Student: The target is Internalin A from Oscillatoriaceae: MKTLVLSVNKINDISPLSNLTQLIRLDVGDNNISDISSLSNLTQLADLNLEANKVSDISPLSTLTQLTKLKLGANEIRDIGALFALTQLTVLDLRYNPIEQKICPLANQSICEF

The starting nanobody, numbered sequentially along its chain, is: EVQLQASGGGLVQAGGSLRLSCAASGRTFDLAAMAWFRQAPGKEREFVTAIILIFGLTSYTDSVKGRFTISRDNAKNTVYLEMNSLKPEDTAVYYCATSEDFIGNRGGYYDVYYYWGQGTQVTVSS

Computed backbone of the complex, before any changes:
Amino acid sequence: MKTLVLSVNKINDISPLSNLTQLIRLDVGDNNISDISSLSNLTQLADLNLEANKVSDISPLSTLTQLTKLKLGANEIRDIGALFALTQLTVLDLRYNPIEQKICPLANQSICEF
Amino acid sequence: EVQLQASGGGLVQAGGSLRLSCAASGRTFDLAAMAWFRQAPGKEREFVTAIILIFGLTSYTDSVKGRFTISRDNAKNTVYLEMNSLKPEDTAVYYCATSEDFIGNRGGYYDVYYYWGQGTQVTVSS
């Protein structure tokens, strides 16, 4: 299973995803997700959409170093320091989050959308 | 390769009930979703219902909501379609389908599903 698009559902528990280590693209936007710890082993992810959920702790994303597209808009994120290692990102959407310091943690500052 | 066997069709009076089964065999460990489609004579194949296997999430076309229920038996790699309050308009060949990947908002389109079963005839008399 390499592609899973489950946007606009009422999912809150994504622990069933933790063993899908072959996933390349995951879209769970517009759900009710707050705990994303199950994503930390999905290290082959290139495209991740978590837009419009209830996420605040994004530290599980720090291991997903193959990400090229990350959509985190409309969540509850305050601290984006965990993203510093995601150097392959070409799209990073952070809009509509209560980010405390709107300083892009990546070398190419233009990819961060606040 | 995945093989699908649909069964349980038949003739029933309007208002009656039927239960269809779709059994999957072969490389079934990696299936994302299973769906039912139907095709009435002279009409296009249309979406009826789907279940996303990993979450048990279901969707239904409007004309069957409240009358049809999709469910699964994980141990047997089988999904069921319970059809209640049947109408003559439900008369069709019912096909089950599956795919290894799933694109949620496209789940009502037949080209999302890679594997298809032989159909089972449902006939609802007035």
């Amino acid at each position: 299973m390499k592609t899973l698009v489950l946007s606009v559902n009422k999912i809150n528990d994504i622990s069933p995803l933790s063993n899908l280590t072959q996933l390349i693209r995951l879209d769970v936007g517009d759900n009710n997700i707050s705990d994303i710890s199950s994503l930390s082993n999905l290290t082959q992810l290139a495209d991740l959409n978590l837009e419009a959920n209830k996420v605040s702790d994004i530290s599980p994303l720090s291991t997903l170093t193959q990400l090229t597209k990350l959509k985190l808009g409309a969540n509850e994120i305050r601290d984006i320091g965990a993203l510093f290692a995601l150097t392959q990102l070409t799209v990073l959407d952070l809009r509509y989050n209560p980010i405390e310091q709107k300083i892009c943690p990546l070398a190419n500052q233009s990819i961060c959308e606040f | 390769e995945v093989q699908l066997q649909a069964s349980g069709g038949g003739l029933v009076q309007a208002g009656g009930s039927l239960r269809l089964s779709c059994a999957a065999s072969g490389r079934t460990f990696d299936l994302a979703a299973m769906a039912w489609f139907r095709q009435a004579p002279g009409k296009e194949r249309e979406f009826v219902t789907a279940i996303i296997l990993i979450f048990g999430l279901t969707s239904y076309t409007d004309s069957v909501k409240g009358r049809f229920t999709i469910s699964r038996d994980n141990a047997k790699n089988t999904v069921y379609l319970e059809m209640n309050s049947l109408k003559p308009e439900d008369t069709a060949v019912y096909y089950c389908a599956t795919s290894e990947d799933f694109i949620g908002n496209r789940g009502g389109y037949y080209d999302v599903y890679y594997y298809w079963g032989q159909g089972t005839q449902v006939t609802v008399s007035s």

Tutor: Every structure and binding outcome here comes from prediction rather than measurement.

Student: Is the interaction with the target likely to be reinforced by p.Ile52Tyr?

Tutor: No, it is likely to be badly undermined. Ile52, in the binder's CDR2, rests against target Leu6, and with tyrosine there the binder has no reliable predicted placement. The large ring may not fit.

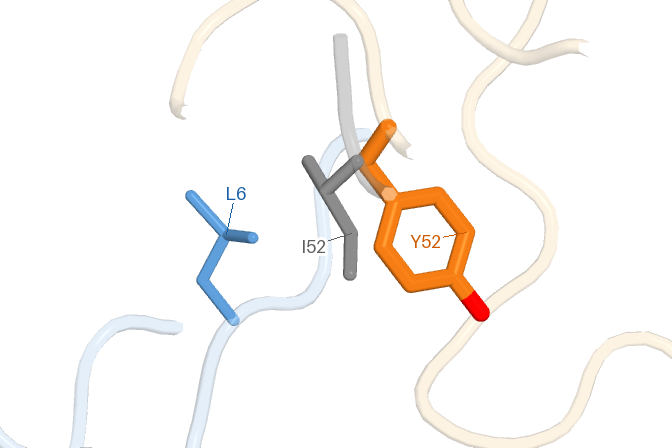
The p.Ile52Tyr swap beside target Leu6, with the old side chain gray, the new one orange and the target blue. Here and below, any dashes link polar atoms that lie close in one sampled model; the discussion ignores those that don't recur across predictions.

Student: Is the p.Leu57Phe + p.Asn105Thr variant a stronger or weaker binder than the starting design?

Tutor: Much weaker, by prediction. Leu57 in CDR2 lies against target Asn9 and Ile11, while Asn105 in CDR3 grazes target Ser7. The variant cannot be positioned with confidence, and neither swap can be blamed alone.

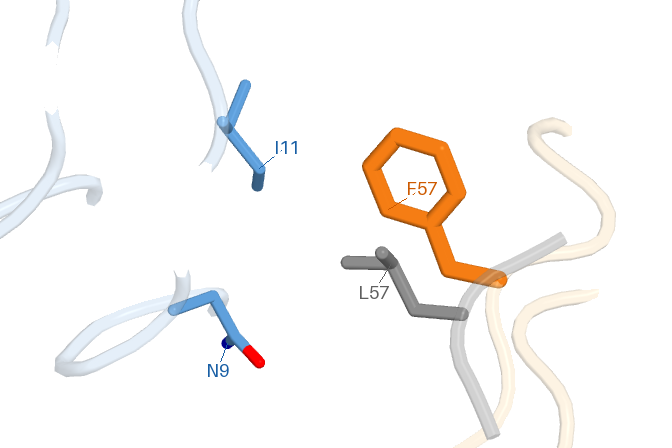
The p.Leu57Phe swap with target Asn9 and Ile11.

Student: Is the p.Ile52Val variant a stronger binder than the starting design?

Tutor: Yes, it is predicted to be stronger, and it becomes the working design. Valine keeps the contact with target Leu6, and binder Ala32 in CDR1 now meets target Met1. Being one carbon smaller, valine may let the binder settle closer.

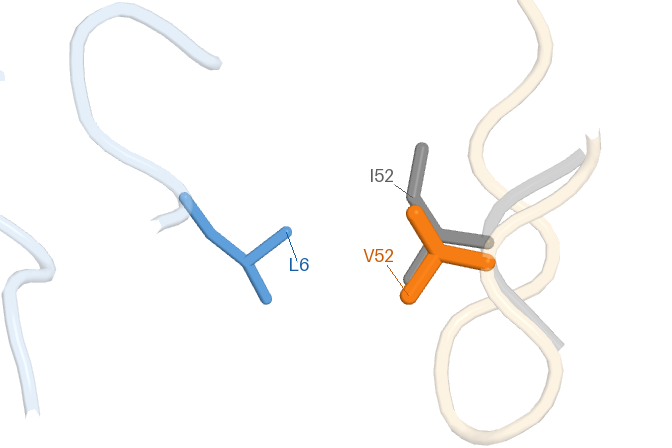
The p.Ile52Val swap with target Leu6.

Student: True or false: the p.Ile54Val + p.Phe55Leu + p.Ile103Tyr + p.Tyr110Ala variant and the working design bind about equally?

Tutor: False; the variant is predicted to bind better, so all four swaps carry forward. In CDR2, Ile54 only skims the target, whereas Val54 sits against its Pro16, Leu17 and Leu20. Leu55 keeps phenylalanine's contacts with the target's helical Pro16 and Leu17 but gives up Leu6 and Ile11.

In CDR3, position 103 trades target Val5 for Thr3, neighboring Phe102 gains target Leu4, and position 110 has no lasting contact before or after. Smaller CDR2 side chains may suit the hydrophobic patch around the helix, but no single swap can take the credit.

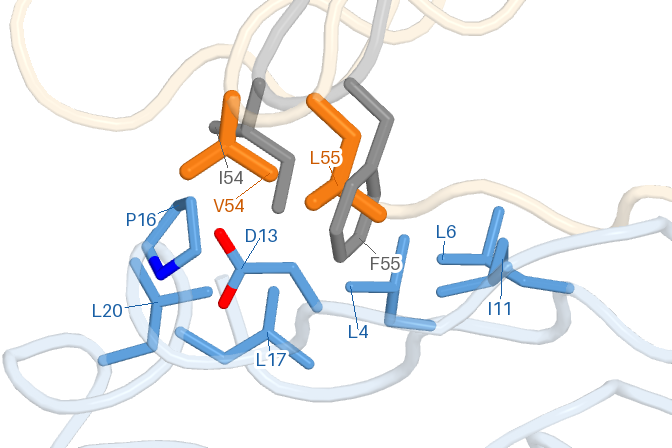
The p.Phe55Leu + p.Ile54Val swaps among target Leu6, Ile11, Pro16, Leu17 and Leu20.

Student: Would p.Asn105Asp likely compromise the binder's hold on the target?

Tutor: Unlikely; the predicted hold stays about the same, and the swap is not kept. Both residues only brush target Val5, so a similarly shaped side chain seems tolerated despite its charge.

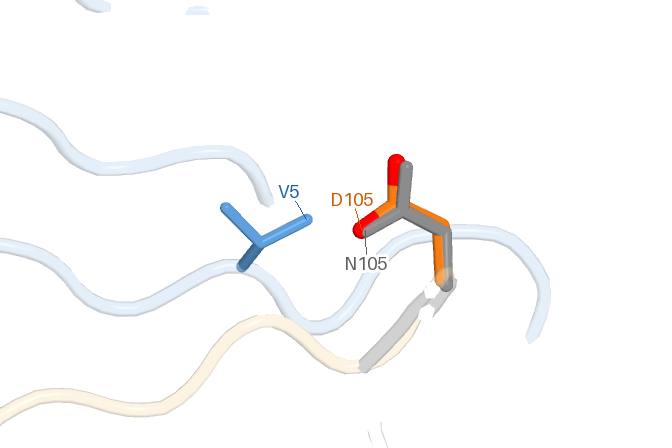
The p.Asn105Asp swap with target Val5.

Student: Is p.Leu31Arg + p.Ala32Ile + p.Val52Leu + p.Asp101Val likely to reinforce the interaction?

Tutor: No, it is expected to undermine it severely. In the working design, Leu31 grazes target Met1, Ala32 rests on that same residue, and Val52 meets target Leu6. Binder Asp101 hydrogen-bonds to the target backbone at Lys2 and Thr3, which a valine side chain cannot do. No dependable binding arrangement emerges for the variant, and lost bonds or added bulk could each be responsible.

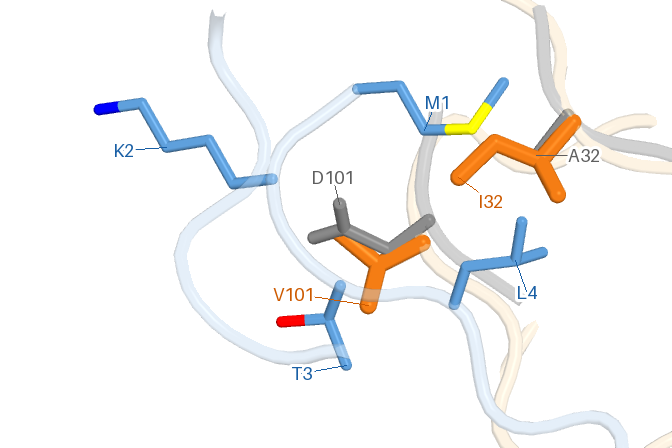
The p.Asp101Val + p.Ala32Ile swaps, overlaid on the earlier design's pose, with target Met1, Lys2, Thr3 and Leu4.

Student: Is the p.Leu57Thr + p.Tyr103Phe variant stronger or weaker than the working design?

Tutor: Far weaker, as modelled. Position 57 still meets target Asn9, position 103 still meets target Thr3, and binder Leu55 even gains target Leu6. The contacts do not explain the drop or separate the two swaps.

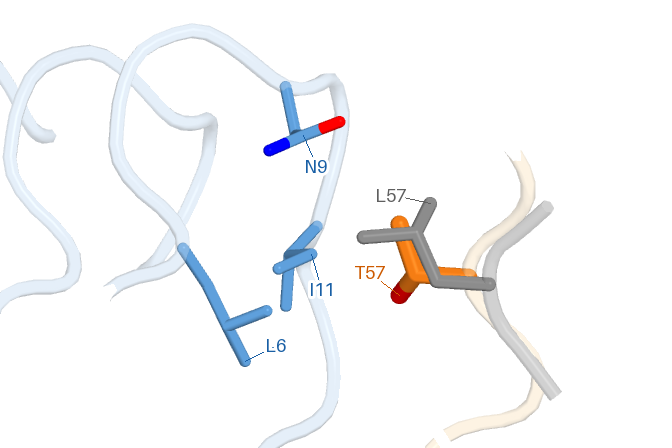
The p.Leu57Thr swap with target Leu6, Asn9 and Ile11.

Student: Is the p.Asn105Asp + p.Gly107Arg variant a stronger binder than the working design?

Tutor: Yes, its computed binding is stronger, and both swaps join the working design. Position 105 still just skims target Val5, position 107 in CDR3 has no persistent contact either way, and binder Val54 loses target Leu17, so the contacts leave the gain unexplained. Since p.Asn105Asp alone makes little difference, Arg107 seems to matter, by itself or with Asp105, perhaps by steadying the loop.

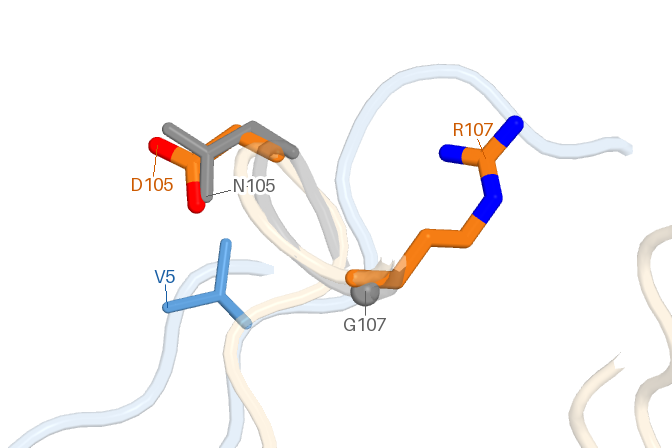
The p.Asn105Asp + p.Gly107Arg swaps with target Val5.

Student: Suppose I claim that the p.Asp105Val variant and the working design bind about equally. True or false?

Tutor: False; the variant is predicted to bind far worse. Only a glancing contact with target Val5 disappears, which hardly accounts for that. Given that asparagine and aspartate behave alike, the loop may need a small polar residue here to keep its shape.

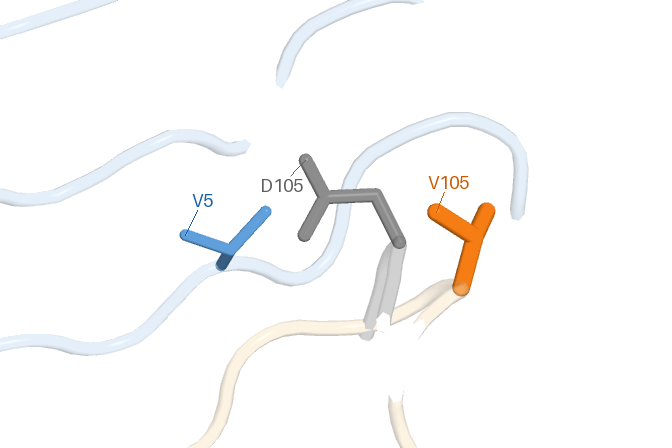
The p.Asp105Val swap with target Val5.

Student: Would p.Leu57Ser likely compromise the hold?

Tutor: Yes, the modelled hold weakens greatly. Leu57 leans on target Asn9, whereas serine makes no stable contact, and binder Val54 regaining target Leu17 does not compensate. Serine is probably too short and polar to cover this surface.

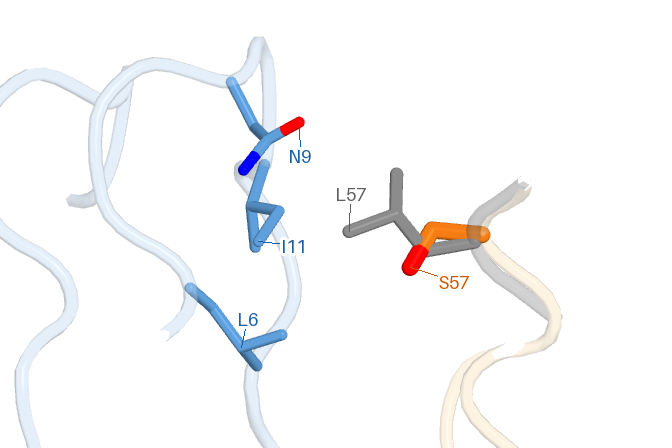
The p.Leu57Ser swap with target Leu6, Asn9 and Ile11.

Student: Is the interaction likely to be reinforced by p.Gly104Met?

Tutor: No, it is predicted to stay much as it is, so Gly104 remains. Both residues form a backbone hydrogen bond from CDR3 to the backbone of target Val5. Methionine also reaches target Leu6, and binder Leu57 and Tyr103 gain target Ile11 and Val5, respectively. There seems to be room for a flexible side chain, though the extra contacts bring no evident benefit.

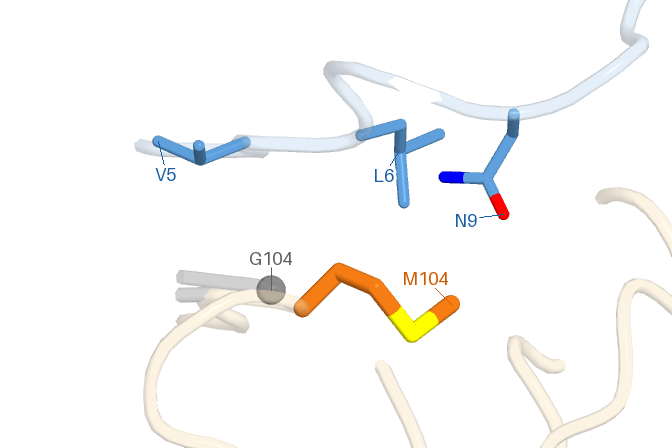
The p.Gly104Met swap with target Val5, Leu6 and Asn9.

Student: Does p.Phe102Leu make a stronger or weaker binder than the working design?

Tutor: A much weaker one, the prediction says. Phe102 pairs its backbone with the target strand at Thr3 and Val5, and lies against target Leu4 and Leu6. Leucine keeps the pairing and Leu4 but loses Leu6, and binder Gly104 loses its bond to target Val5.

Binder Val54 and Leu57 gain target Leu17 and Ile11, respectively, and Arg107 bonds to target Asn9, without rescuing the variant. The broad aromatic ring probably helps seat CDR3 along the strand.

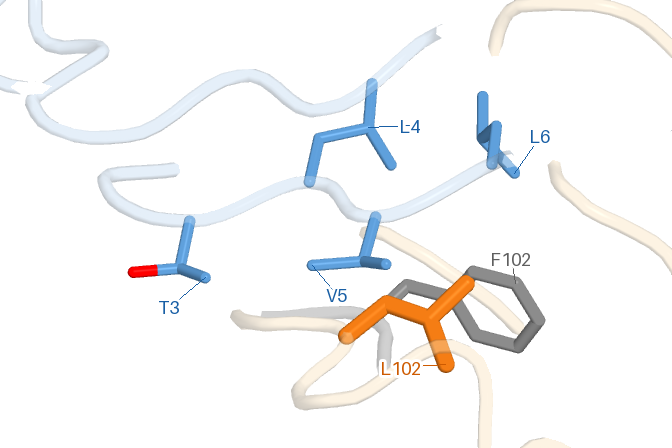
The p.Phe102Leu swap with target Thr3, Leu4, Val5 and Leu6.

Student: Is the p.Gly104Thr variant stronger than the working design?

Tutor: No, it is expected to be weaker. Threonine keeps glycine's backbone bond and adds hydrogen bonds to target Asn9 and the backbone of target Val5, while binder Tyr103 also gains Val5. Those contacts do not explain the decline. Since methionine is tolerated, threonine's branching next to the backbone may strain the loop.

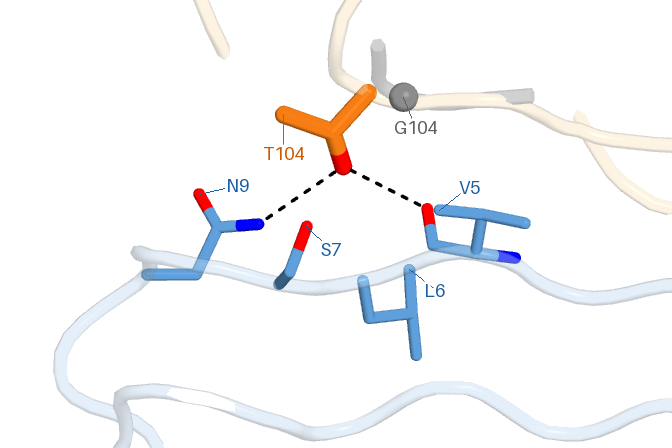
The p.Gly104Thr swap with target Val5, Leu6, Ser7 and Asn9.

Student: True or false: p.Asp30Ile + p.Tyr103Gln leaves binding about equal to the working design's?

Tutor: False; computed binding is worse. Asp30 in CDR1 sits against target Met1 and hydrogen-bonds to its backbone, whereas isoleucine merely brushes target Met1 and Leu20. Gln103 exchanges tyrosine's contact with target Thr3 for a faint one with Val5. Either loss could matter.

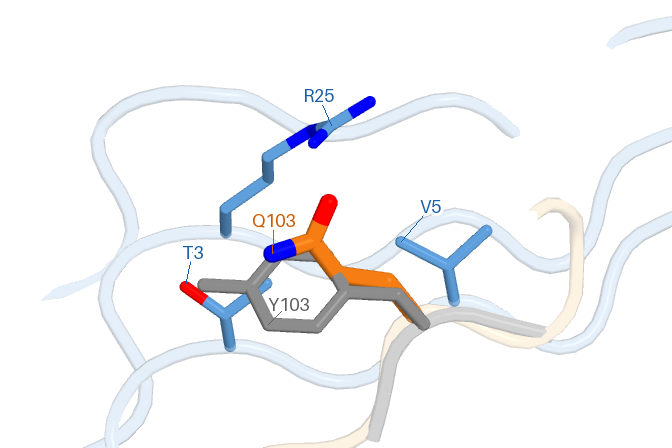
The p.Tyr103Gln swap with target Thr3, Val5 and Arg25.

Student: Would p.Leu31Ile + p.Leu55Ile + p.Glu100Asp + p.Asp101Ala likely compromise the hold?

Tutor: Yes, heavily, according to the prediction. Ala101 touches target Val5 but lacks aspartate's bonds to the Lys2 and Thr3 backbone, and binder position 100 loses its light touch on target Met1 and Lys2. The binder shifts, and its Asp30 and Ala32 let go of Met1, though position 31 still grazes it.

Ile55 adds target Ile11 to its helix contacts, and binder Val54 and Phe102 gain target Leu17 and Asn9, respectively. Losing the anchors at the start of the target chain plausibly outweighs these gains, but no swap is isolated.

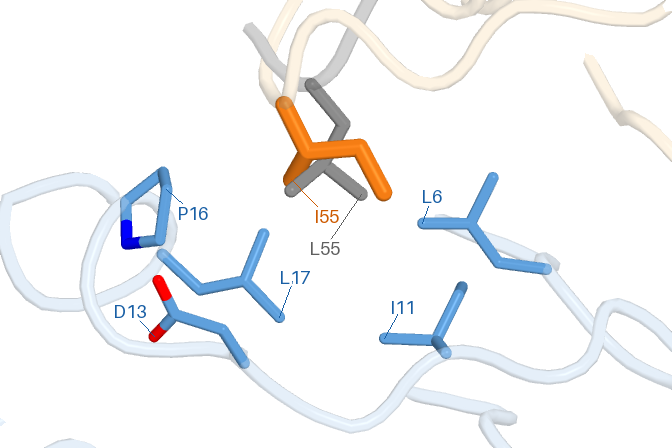
The p.Leu55Ile swap with target Leu6, Ile11, Asp13, Pro16 and Leu17.

Student: Is p.Leu31Tyr + p.Leu57Trp + p.Asp101Glu + p.Tyr103Ile likely to reinforce the interaction?

Tutor: No, it is predicted to undermine it greatly. Position 31 moves from target Met1 to Asn19 and Leu20, Trp57 adds target Leu6 and a hydrogen bond to Asn9, and position 103 moves from target Thr3 to Val5. Glu101 still touches target Thr3 but loses aspartate's bonds to the backbone, perhaps because it is too long. Binder Glu100 gains a backbone bond with target Lys2, yet Asp30 and Ala32 again release target Met1. Those lost anchors may be the cost, though any of the swaps could contribute.

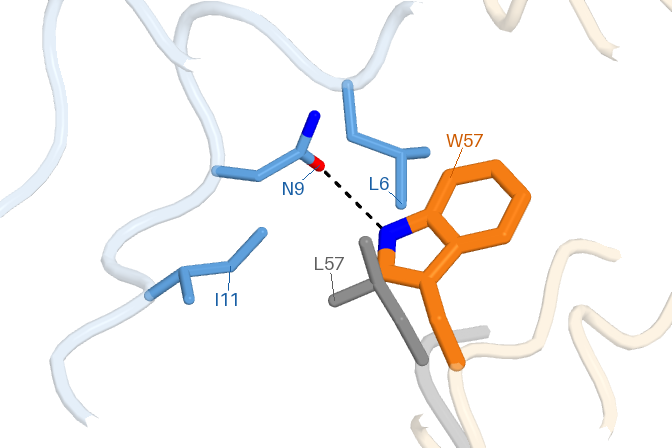
The p.Leu57Trp swap with target Leu6, Asn9 and Ile11.

Student: Which design is best overall?

Tutor: The working design, carrying p.Ile52Val + p.Ile54Val + p.Phe55Leu + p.Ile103Tyr + p.Asn105Asp + p.Gly107Arg + p.Tyr110Ala. It is predicted to bind far better than the start, with a confidently modelled interface. Its sequence is: EVQLQASGGGLVQAGGSLRLSCAASGRTFDLAAMAWFRQAPGKEREFVTAIVLVLGLTSYTDSVKGRFTISRDNAKNTVYLEMNSLKPEDTAVYYCATSEDFYGDRRGYADVYYYWGQGTQVTVSS

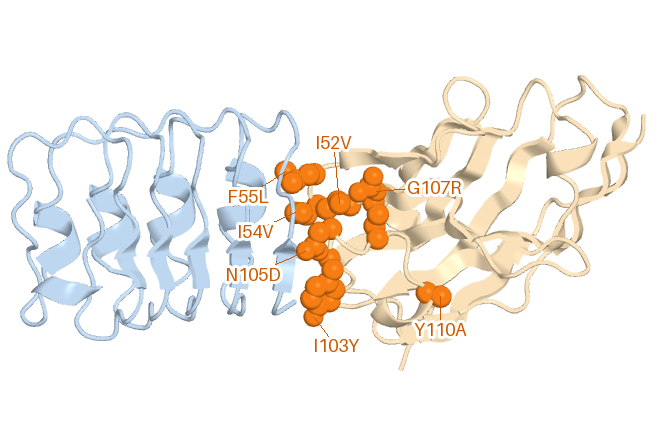
The whole final complex, with the target pale blue, the binder pale orange and side chains that differ from the start as orange spheres.

Student: What does this target want from a binder?

Tutor: The predictions favor a CDR3 that pairs with the target strand at Thr3 and Val5 through the backbones of binder positions 102 and 104. They favor aromatic Phe102 over target Leu4 and Leu6, and short carboxylates at binder positions 30 and 101 to bond with the target backbone from Met1 to Thr3. Small Ala32 and aromatic Tyr103 complete that patch, although among these side chains only Phe102 is tested alone.

In CDR2, they favor modest aliphatic side chains: Val52 on target Leu6, Val54 and Leu55 around the target helix, and Leu57 on target Asn9. They also prefer polar Asp105 together with Arg107 in the binder, despite little direct contact.

They disfavor tyrosine at binder position 52, serine at 57, leucine at 102, threonine at 104 and valine at 105, along with combinations that add contacts while giving up the hydrogen bonds at the start of the target chain.